Substitutions in a nanobody designed against NifX

The target was the nitrogen fixation protein NifX from Nostocales, or possibly one domain of it.

Target sequence: MKVAFTTSDGTHIDTHFGVAKEIDVYEVTKDGFNFVETLTFEGDLEEATHEDKITPKMEAILDCKIVYVKAIGKPVGNKLIKQGITLVRAQEYDKIPDILHVLVQSLNGDAPPLLRKALSEENKELVYAYDEE

Starting nanobody, numbered sequentially: EVQLVESGGGLVQPGGSLRLSCAASDYTVSLDQMGWYRQAPGKGREFVAAIFRSGITNYADSVKGRFTISRDNSKNTVYLQMNSLRAEDTAVYYCAAVSWAGGPTLYWGQGTQVTVSS

Modelled complex:
């Protein structure tokens, strides 16, 4: 599963989603985690329209299952949740490596309902291929 | 908020034993996963052991056969029995817990020192 973090230093979840210039993406499996990419965005332009700058940011993370933010506006947060994203407000002392290590262990235990749903969606893609015929 | 309080650390000779405890202070939040992590000086935090609500347990290879994790569901307390301790087990041991109520929220204790020395 993919997990995203709003971060400016690669370690702390330190930025509000709406103004985040960077989002780090990781792949998490039962065997460990791997860095995928840093998504970059224009975060310091004058705010003529928030939704125009937010829509590309939201679209860039639609394949992520869990998104960690320091903060997020309620309208944008609701849109992400409606897309099936688990949105988490980070604790002050959270570090990205610590979260990733704990999530790897979660996959090795009682797969939480949200992670079981993500695994089902992979099987759904296979089923869609057959059913559309 | 959930507060995790570790106890049971100390100074012990090689080959000795210690039992760590970690009690959660907030019982209104379901703790779906509990575990132990450790950090030696100059190193990153590493996984030691985890226990889940189902009773599934996982251990780091370096502690298998020497350490046993257990959980008292009635007290929201997790234990780590550490036997055959070695100098390389010297670290600060942190209790960790995860609640999936509203998303994966991670909680940490402040840590308890374990020192294995002659």
């Amino acid at each position: 599963m993919k997990v995203a973090f709003t971060t400016s230093d690669g370690t702390h979840i330190d930025t509000h989603f709406g103004v985040a210039k960077e989002i780090d993406v990781y792949e998490v499996t039962k065997d460990g985690f791997n860095f995928v990419e840093t998504l970059t965005f224009e975060g310091d332009l004058e705010e003529a329209t928030h939704e125009d700058k937010i829509t590309p940011k939201m679209e860039a993370i639609l394949d992520c299952k869990i998104v960690y933010v320091k903060a997020i506006g309620k309208p944008v947060g609701n849109k992400l949740i409606k897309q099936g994203i688990t949105l988490v407000r980070a604790q002050e002392y959270d570090k990205i490596p610590d979260i990733l290590h704990v999530l790897v262990q979660s996959l090795n235990g009682d797969a939480p309902p949200l992670l079981r749903k993500a695994l089902s969606e992979e099987n759904k893609e296979l089923v869609y291929a057959y059913d559309e015929e | 908020e959930v507060q995790l309080v570790e106890s049971g650390g100390g100074l012990v000779q090689p080959g000795g034993s210690l039992r760590l405890s970690c009690a959660a202070s907030d019982y209104t939040v379901s703790l779906d996963q509990m575990g132990w992590y450790r950090q030696a000086p100059g190193k990153g935090r590493e996984f030691v052991a985890a226990i889940f609500r189902s009773g599934i347990t996982n251990y780091a290879d370096s502690v298998k056969g020497r350490f046993t994790i257990s959980r008292d569901n009635s007290k929201n307390t997790v234990y780590l029995q550490m036997n055959s301790l070695r100098a390389e087990d010297t670290a600060v041991y942190y209790c960790a817990a995860v609640s999936w109520a509203g998303g994966p929220t991670l909680y940490w204790g402040q840590g308890t020192q374990v020192t294995v020395s002659s």

Nothing was tested at the bench, and all structures and effects on binding are computed predictions.

The first mutant combined F52D and P104I, which seemed to hurt predicted binding severely. In the parent, Phe52 of CDR2 lay against target Gln105, Ser106 and Gly109. Pro104 of CDR3 met target Ile66, Val88 and Leu103, and its backbone hydrogen-bonded to target Tyr68. The mutant could not be placed reliably on the target. Either trading an aromatic ring for a charge or removing the rigid proline could have been responsible.

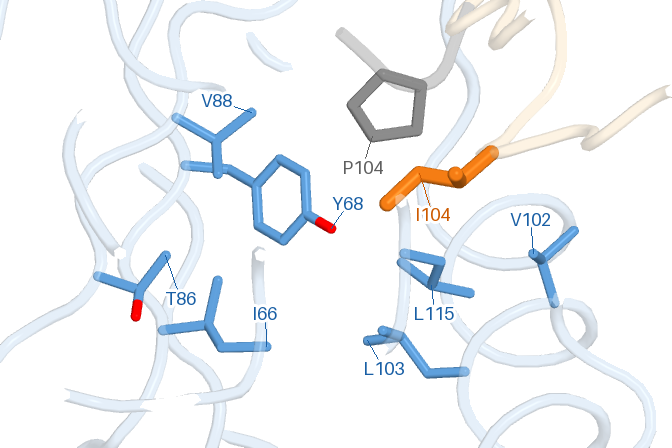
P104I near target Ile66, Tyr68, Val88 and Leu103, with the old side chain gray, the new one orange and the target's residues blue. Only one of the repeated predictions is pictured each time, with dashes for its possible hydrogen bonds; only those that persist from model to model count as bonds in the text.

N58L, also in CDR2, amounted to a large downgrade in predicted binding. Binder Asn58 had hydrogen-bonded to the backbone of target Asn108, and the mutant had no dependable pose. Leucine is similar in size but lacks the amide, suggesting that polarity mattered here.

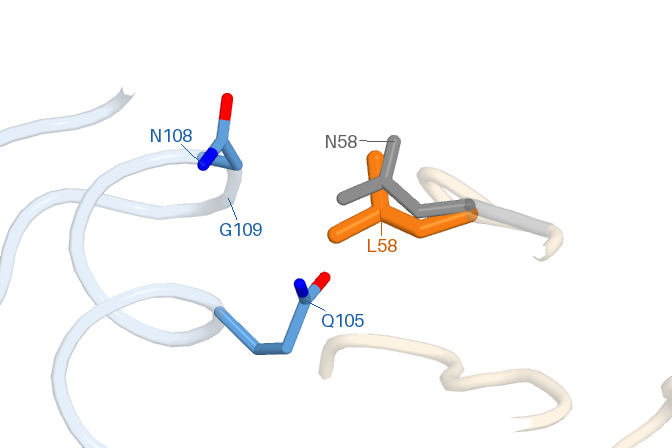
N58L laid onto the parent's pose, near target Gln105, Asn108 and Gly109.

With Y107N in CDR3, the binder's modelled hold was weaker. Neither residue touched the target consistently, and binder Arg45 even gained contact with target Asp98, so the contacts did not explain the decline.

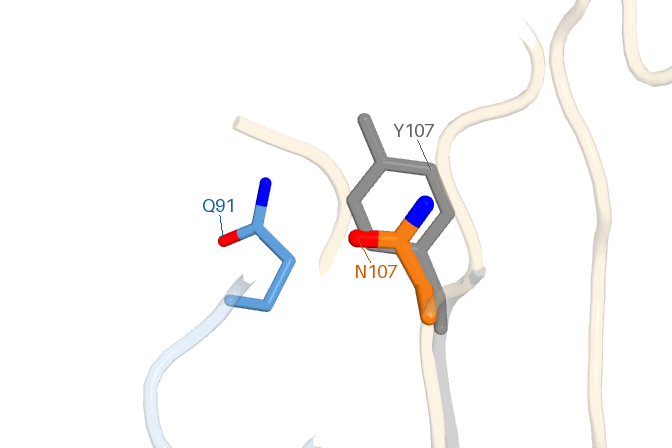
Y107N, shown with target Gln91.

For R53H in CDR2, predicted affinity was far lower than the parent's. Binder Arg53 had only grazed target Asp110, yet the mutant yielded no trustworthy pose. So marginal a contact offered little explanation.

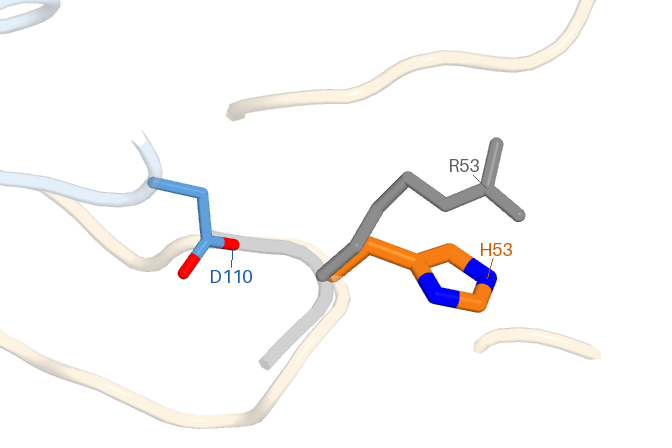
R53H laid onto the parent's pose, near target Asp110.

When L106D was made in CDR3, binding was expected to be much poorer. Binder Leu106 had rested on Ile99 and Val102 of a target helix, and with aspartate the complex became uncertain. A carboxylate was probably ill suited to this hydrophobic patch, particularly with acidic target residues nearby.

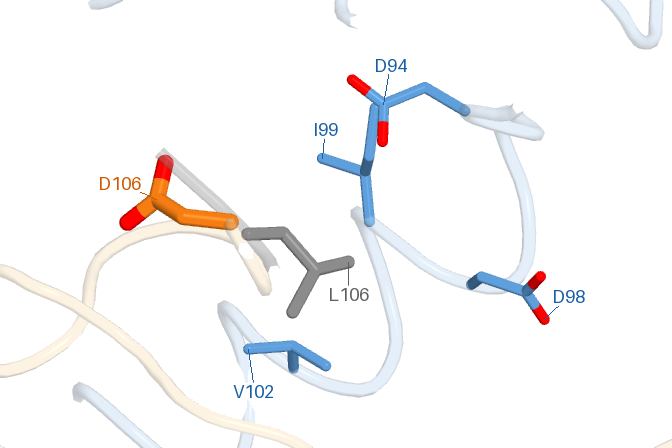
L106D laid onto the parent's pose, near target Asp94, Asp98, Ile99 and Val102.

The binder with I56K in CDR2 was predicted to outbind the parent. Ile56 had leaned on target Gly109, whereas lysine hydrogen-bonded to the backbone of target Asn108. A long, flexible donor apparently suited this target loop, although binder Phe52 lost contact with target Ser106. This mutant became the parent.

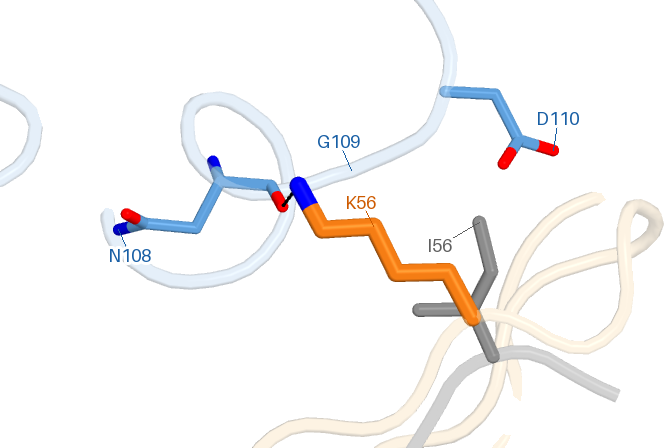
I56K beside target Asn108, Gly109 and Asp110.

L106I seemed to help predicted binding. Like leucine, isoleucine sat on target Ile99 and Val102, and binder Tyr37 now reached target His101. Moving the branch point may have improved the fit against the helix while preserving hydrophobicity. The substitution was carried forward with I56K.

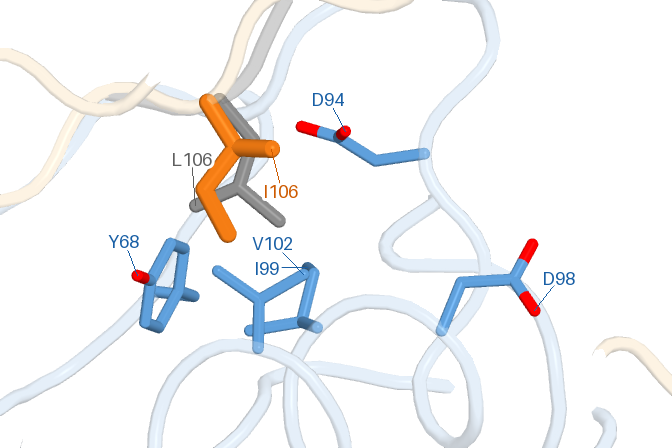
L106I near target Tyr68, Ile99 and Val102.

Together, K56T and P104L counted as a downgrade in computed binding. Binder Thr56 lost lysine's bond to target Asn108 and merely brushed Gly109 and Asp110. Binder Leu104 kept target Leu103 but gave up Ile66, Val88 and the bond to Tyr68. Binder Gln33 and Trp108 also lost contacts, while Phe52 and Asn58 gained some. Both substituted sites had deteriorated, so neither could be singled out.

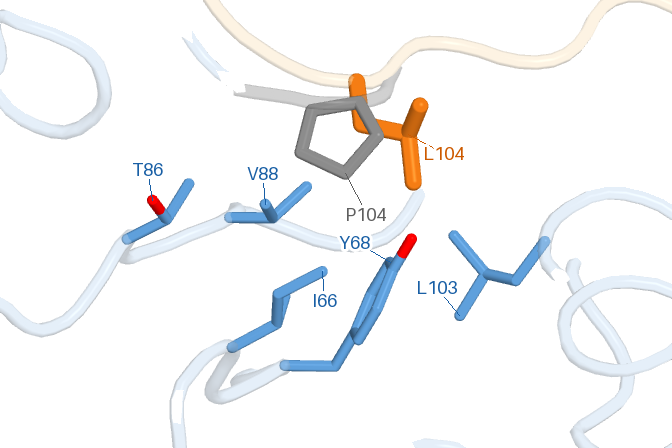
P104L near target Ile66, Tyr68, Val88 and Leu103.

In the R53S mutant, the predicted hold was essentially unchanged, and the parent was retained. Serine, like arginine, scarcely touched target Asp110. The positive charge therefore appeared dispensable, and its loss was unlikely to explain the earlier histidine result.

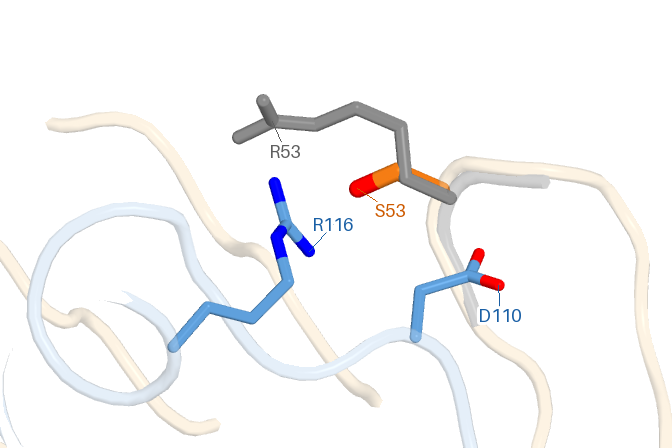
R53S near target Asp110 and Arg116.

For S54Q with G102K, predicted affinity was higher than the parent's. In CDR2, Ser54 had hydrogen-bonded to target Asp110, which glutamine only skimmed. In CDR3, Gly102 had lightly touched target Leu87, and lysine did likewise while also brushing Leu114. Elsewhere, binder Lys56 gained contact with target Gly109, and binder Trp100 with target Ile66. The benefit may thus have been indirect, and it could not be assigned to either substitution. Both entered the parent.

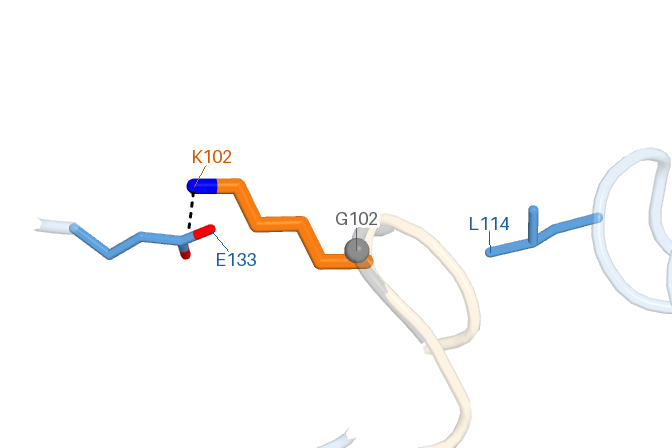
G102K, shown with target Leu114 and Glu133.

When T105M and I106E were introduced in CDR3, binding was expected to be far poorer. Binder Thr105 had contacted target Gln91, and binder Ile106 had covered target Ile99 and Val102, but the mutant found no convincing pose. By analogy with L106D, the acidic side chain was the likelier cause, although methionine was not tested alone.

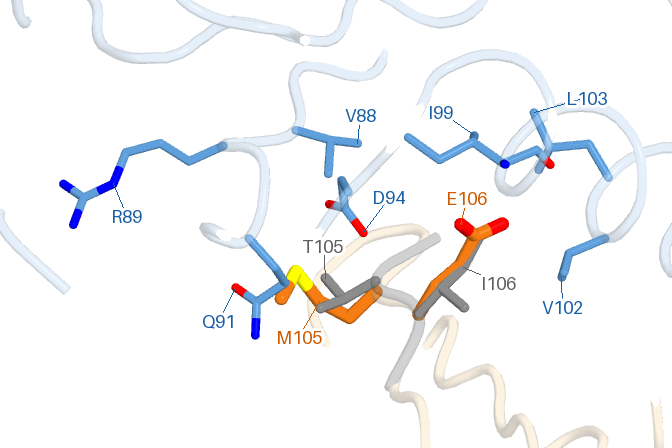
I106E and T105M laid onto the parent's pose, near target Gln91, Asp94, Ile99 and Val102.

The binder with I106Y was predicted to underperform the parent by a wide margin. Isoleucine's fit on target Ile99 and Val102 gave way to an unresolved binding mode. Tyrosine may have been too bulky or too polar at its tip for a site that accepted leucine and isoleucine.

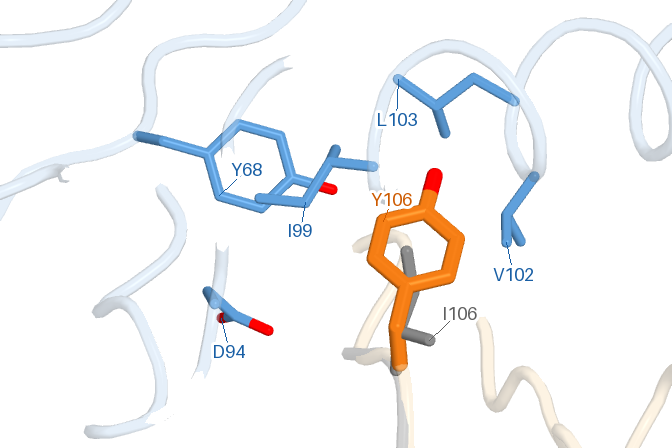
I106Y laid onto the parent's pose, near target Tyr68, Ile99, Val102 and Leu103.

W100M with T105L seemed to harm predicted binding. In the parent, Trp100 of CDR3 spanned target Ile66, Ser106, Pro112, Leu114 and Leu115, whereas methionine reached only Leu115 and Ala118. Binder Leu105 preserved the contact with target Gln91. Binder Pro104 gained target Leu115, but binder Gln33 lost its bond to the backbone of target Val102. Losing the broad indole surface was a plausible, though unisolated, cause.

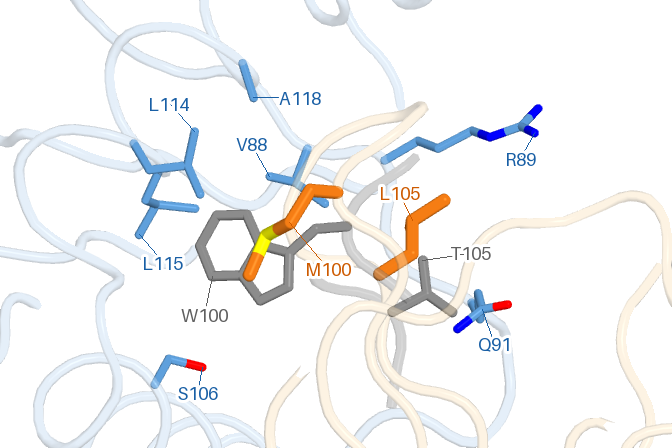
W100M and T105L near target Gln91, Ser106, Leu114, Leu115 and Ala118.

The pair N58H and T105V represented a downgrade in modelled binding. In this parent, Asn58 hydrogen-bonded to target Gln105, whereas histidine simply rested against target Asn108. Binder Val105 kept target Gln91, and binder Trp100 lost target Ser106. As with N58L, the missing hydrogen bond may have mattered, although valine could have contributed.

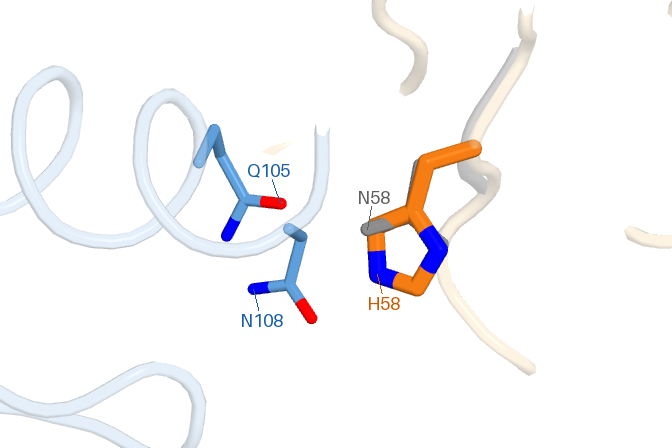
N58H beside target Gln105 and Asn108.

With W100Y, the binder's predicted hold was much weaker. Of tryptophan's target partners, tyrosine retained only Leu115, and the whole binder shifted. Binder Gln33 lost target Val102 and Ser106, and binder Asn58 lost its bond to target Gln105. Aromaticity alone seemed insufficient, and the larger indole probably anchored the binder so that these other contacts could form.

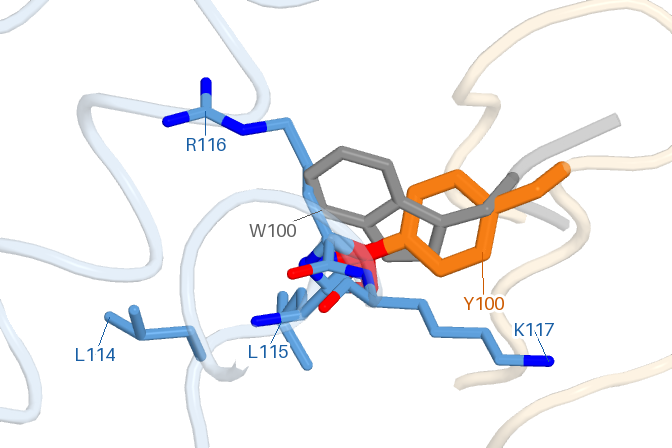
W100Y near target Leu114 and Leu115, with the old binder laid onto the new pose.

For W100H with P104M, computed affinity was far lower than the parent's. Binder His100 retained only target Leu114. Binder Met104 touched target Ile66 and Leu115 but lost Val88, Leu103 and the bond to Tyr68. Binder Gln33 again lost its partners, and binder Trp108 parted from target Tyr93. The shares of the two substitutions were unknown, but each appeared to erode the hydrophobic contact made by CDR3.

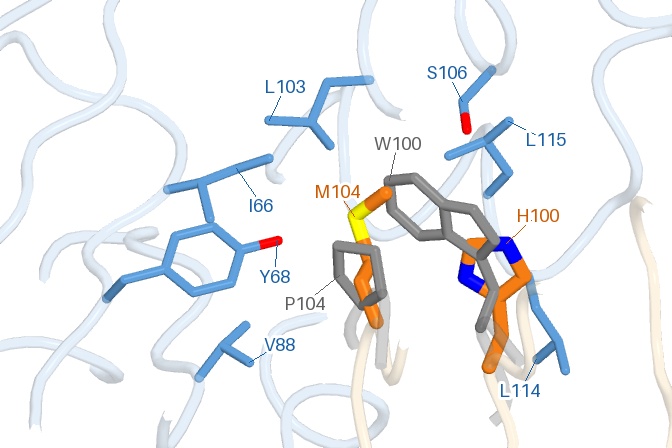
P104M and W100H near target Ile66, Tyr68, Val88, Leu103, Leu114 and Leu115.

The best design overall carried S54Q, I56K, G102K and L106I. It was predicted to bind far better than the starting nanobody, and its interface was modelled with confidence.

Final sequence: EVQLVESGGGLVQPGGSLRLSCAASDYTVSLDQMGWYRQAPGKGREFVAAIFRQGKTNYADSVKGRFTISRDNSKNTVYLQMNSLRAEDTAVYYCAAVSWAKGPTIYWGQGTQVTVSS

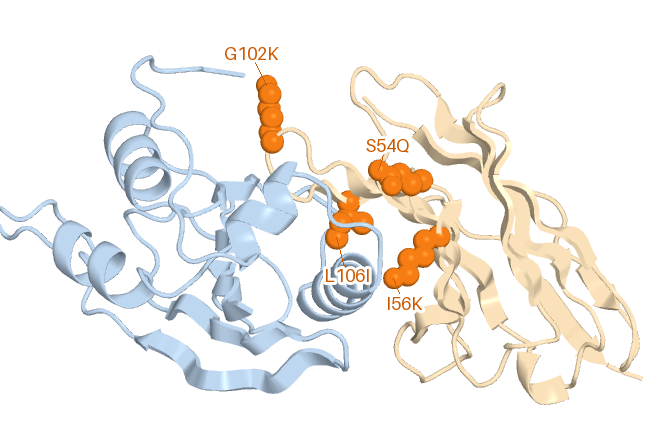
The final complex, with the target pale blue, the binder pale orange and side chains that differ from the start as orange spheres.

Taken together, the predictions favored a closely fitted hydrophobic CDR3. Binder position 100 was best served by tryptophan, spread across target Ile66, Pro112, Leu114 and Leu115. Position 106 called for an aliphatic side chain on target Ile99 and Val102, preferably isoleucine. Proline appeared to suit position 104, against target Ile66, Tyr68, Val88 and Leu103, although it was only ever replaced alongside another residue.

Around this core, the predictions favored hydrogen bonding from binder Lys56 to the backbone of target Asn108 and from binder Asn58 to target Gln105. Binder Gln54 and Lys102 were supported only as a pair. The final model also relied on binder Gln33 bonding to target Val102 and Ser106, Phe52 covering target Gln105, Asn108 and Gly109, and Arg45 forming a salt bridge with target Asp98, with framework Tyr37, Phe47 and Trp108 lining the target helix. The changes to avoid, on these predictions, were acidic or bulky aromatic residues at binder position 106, smaller side chains at 100, loss of the amide at 58 and, for reasons that remained unclear, histidine at 53 and asparagine at 107.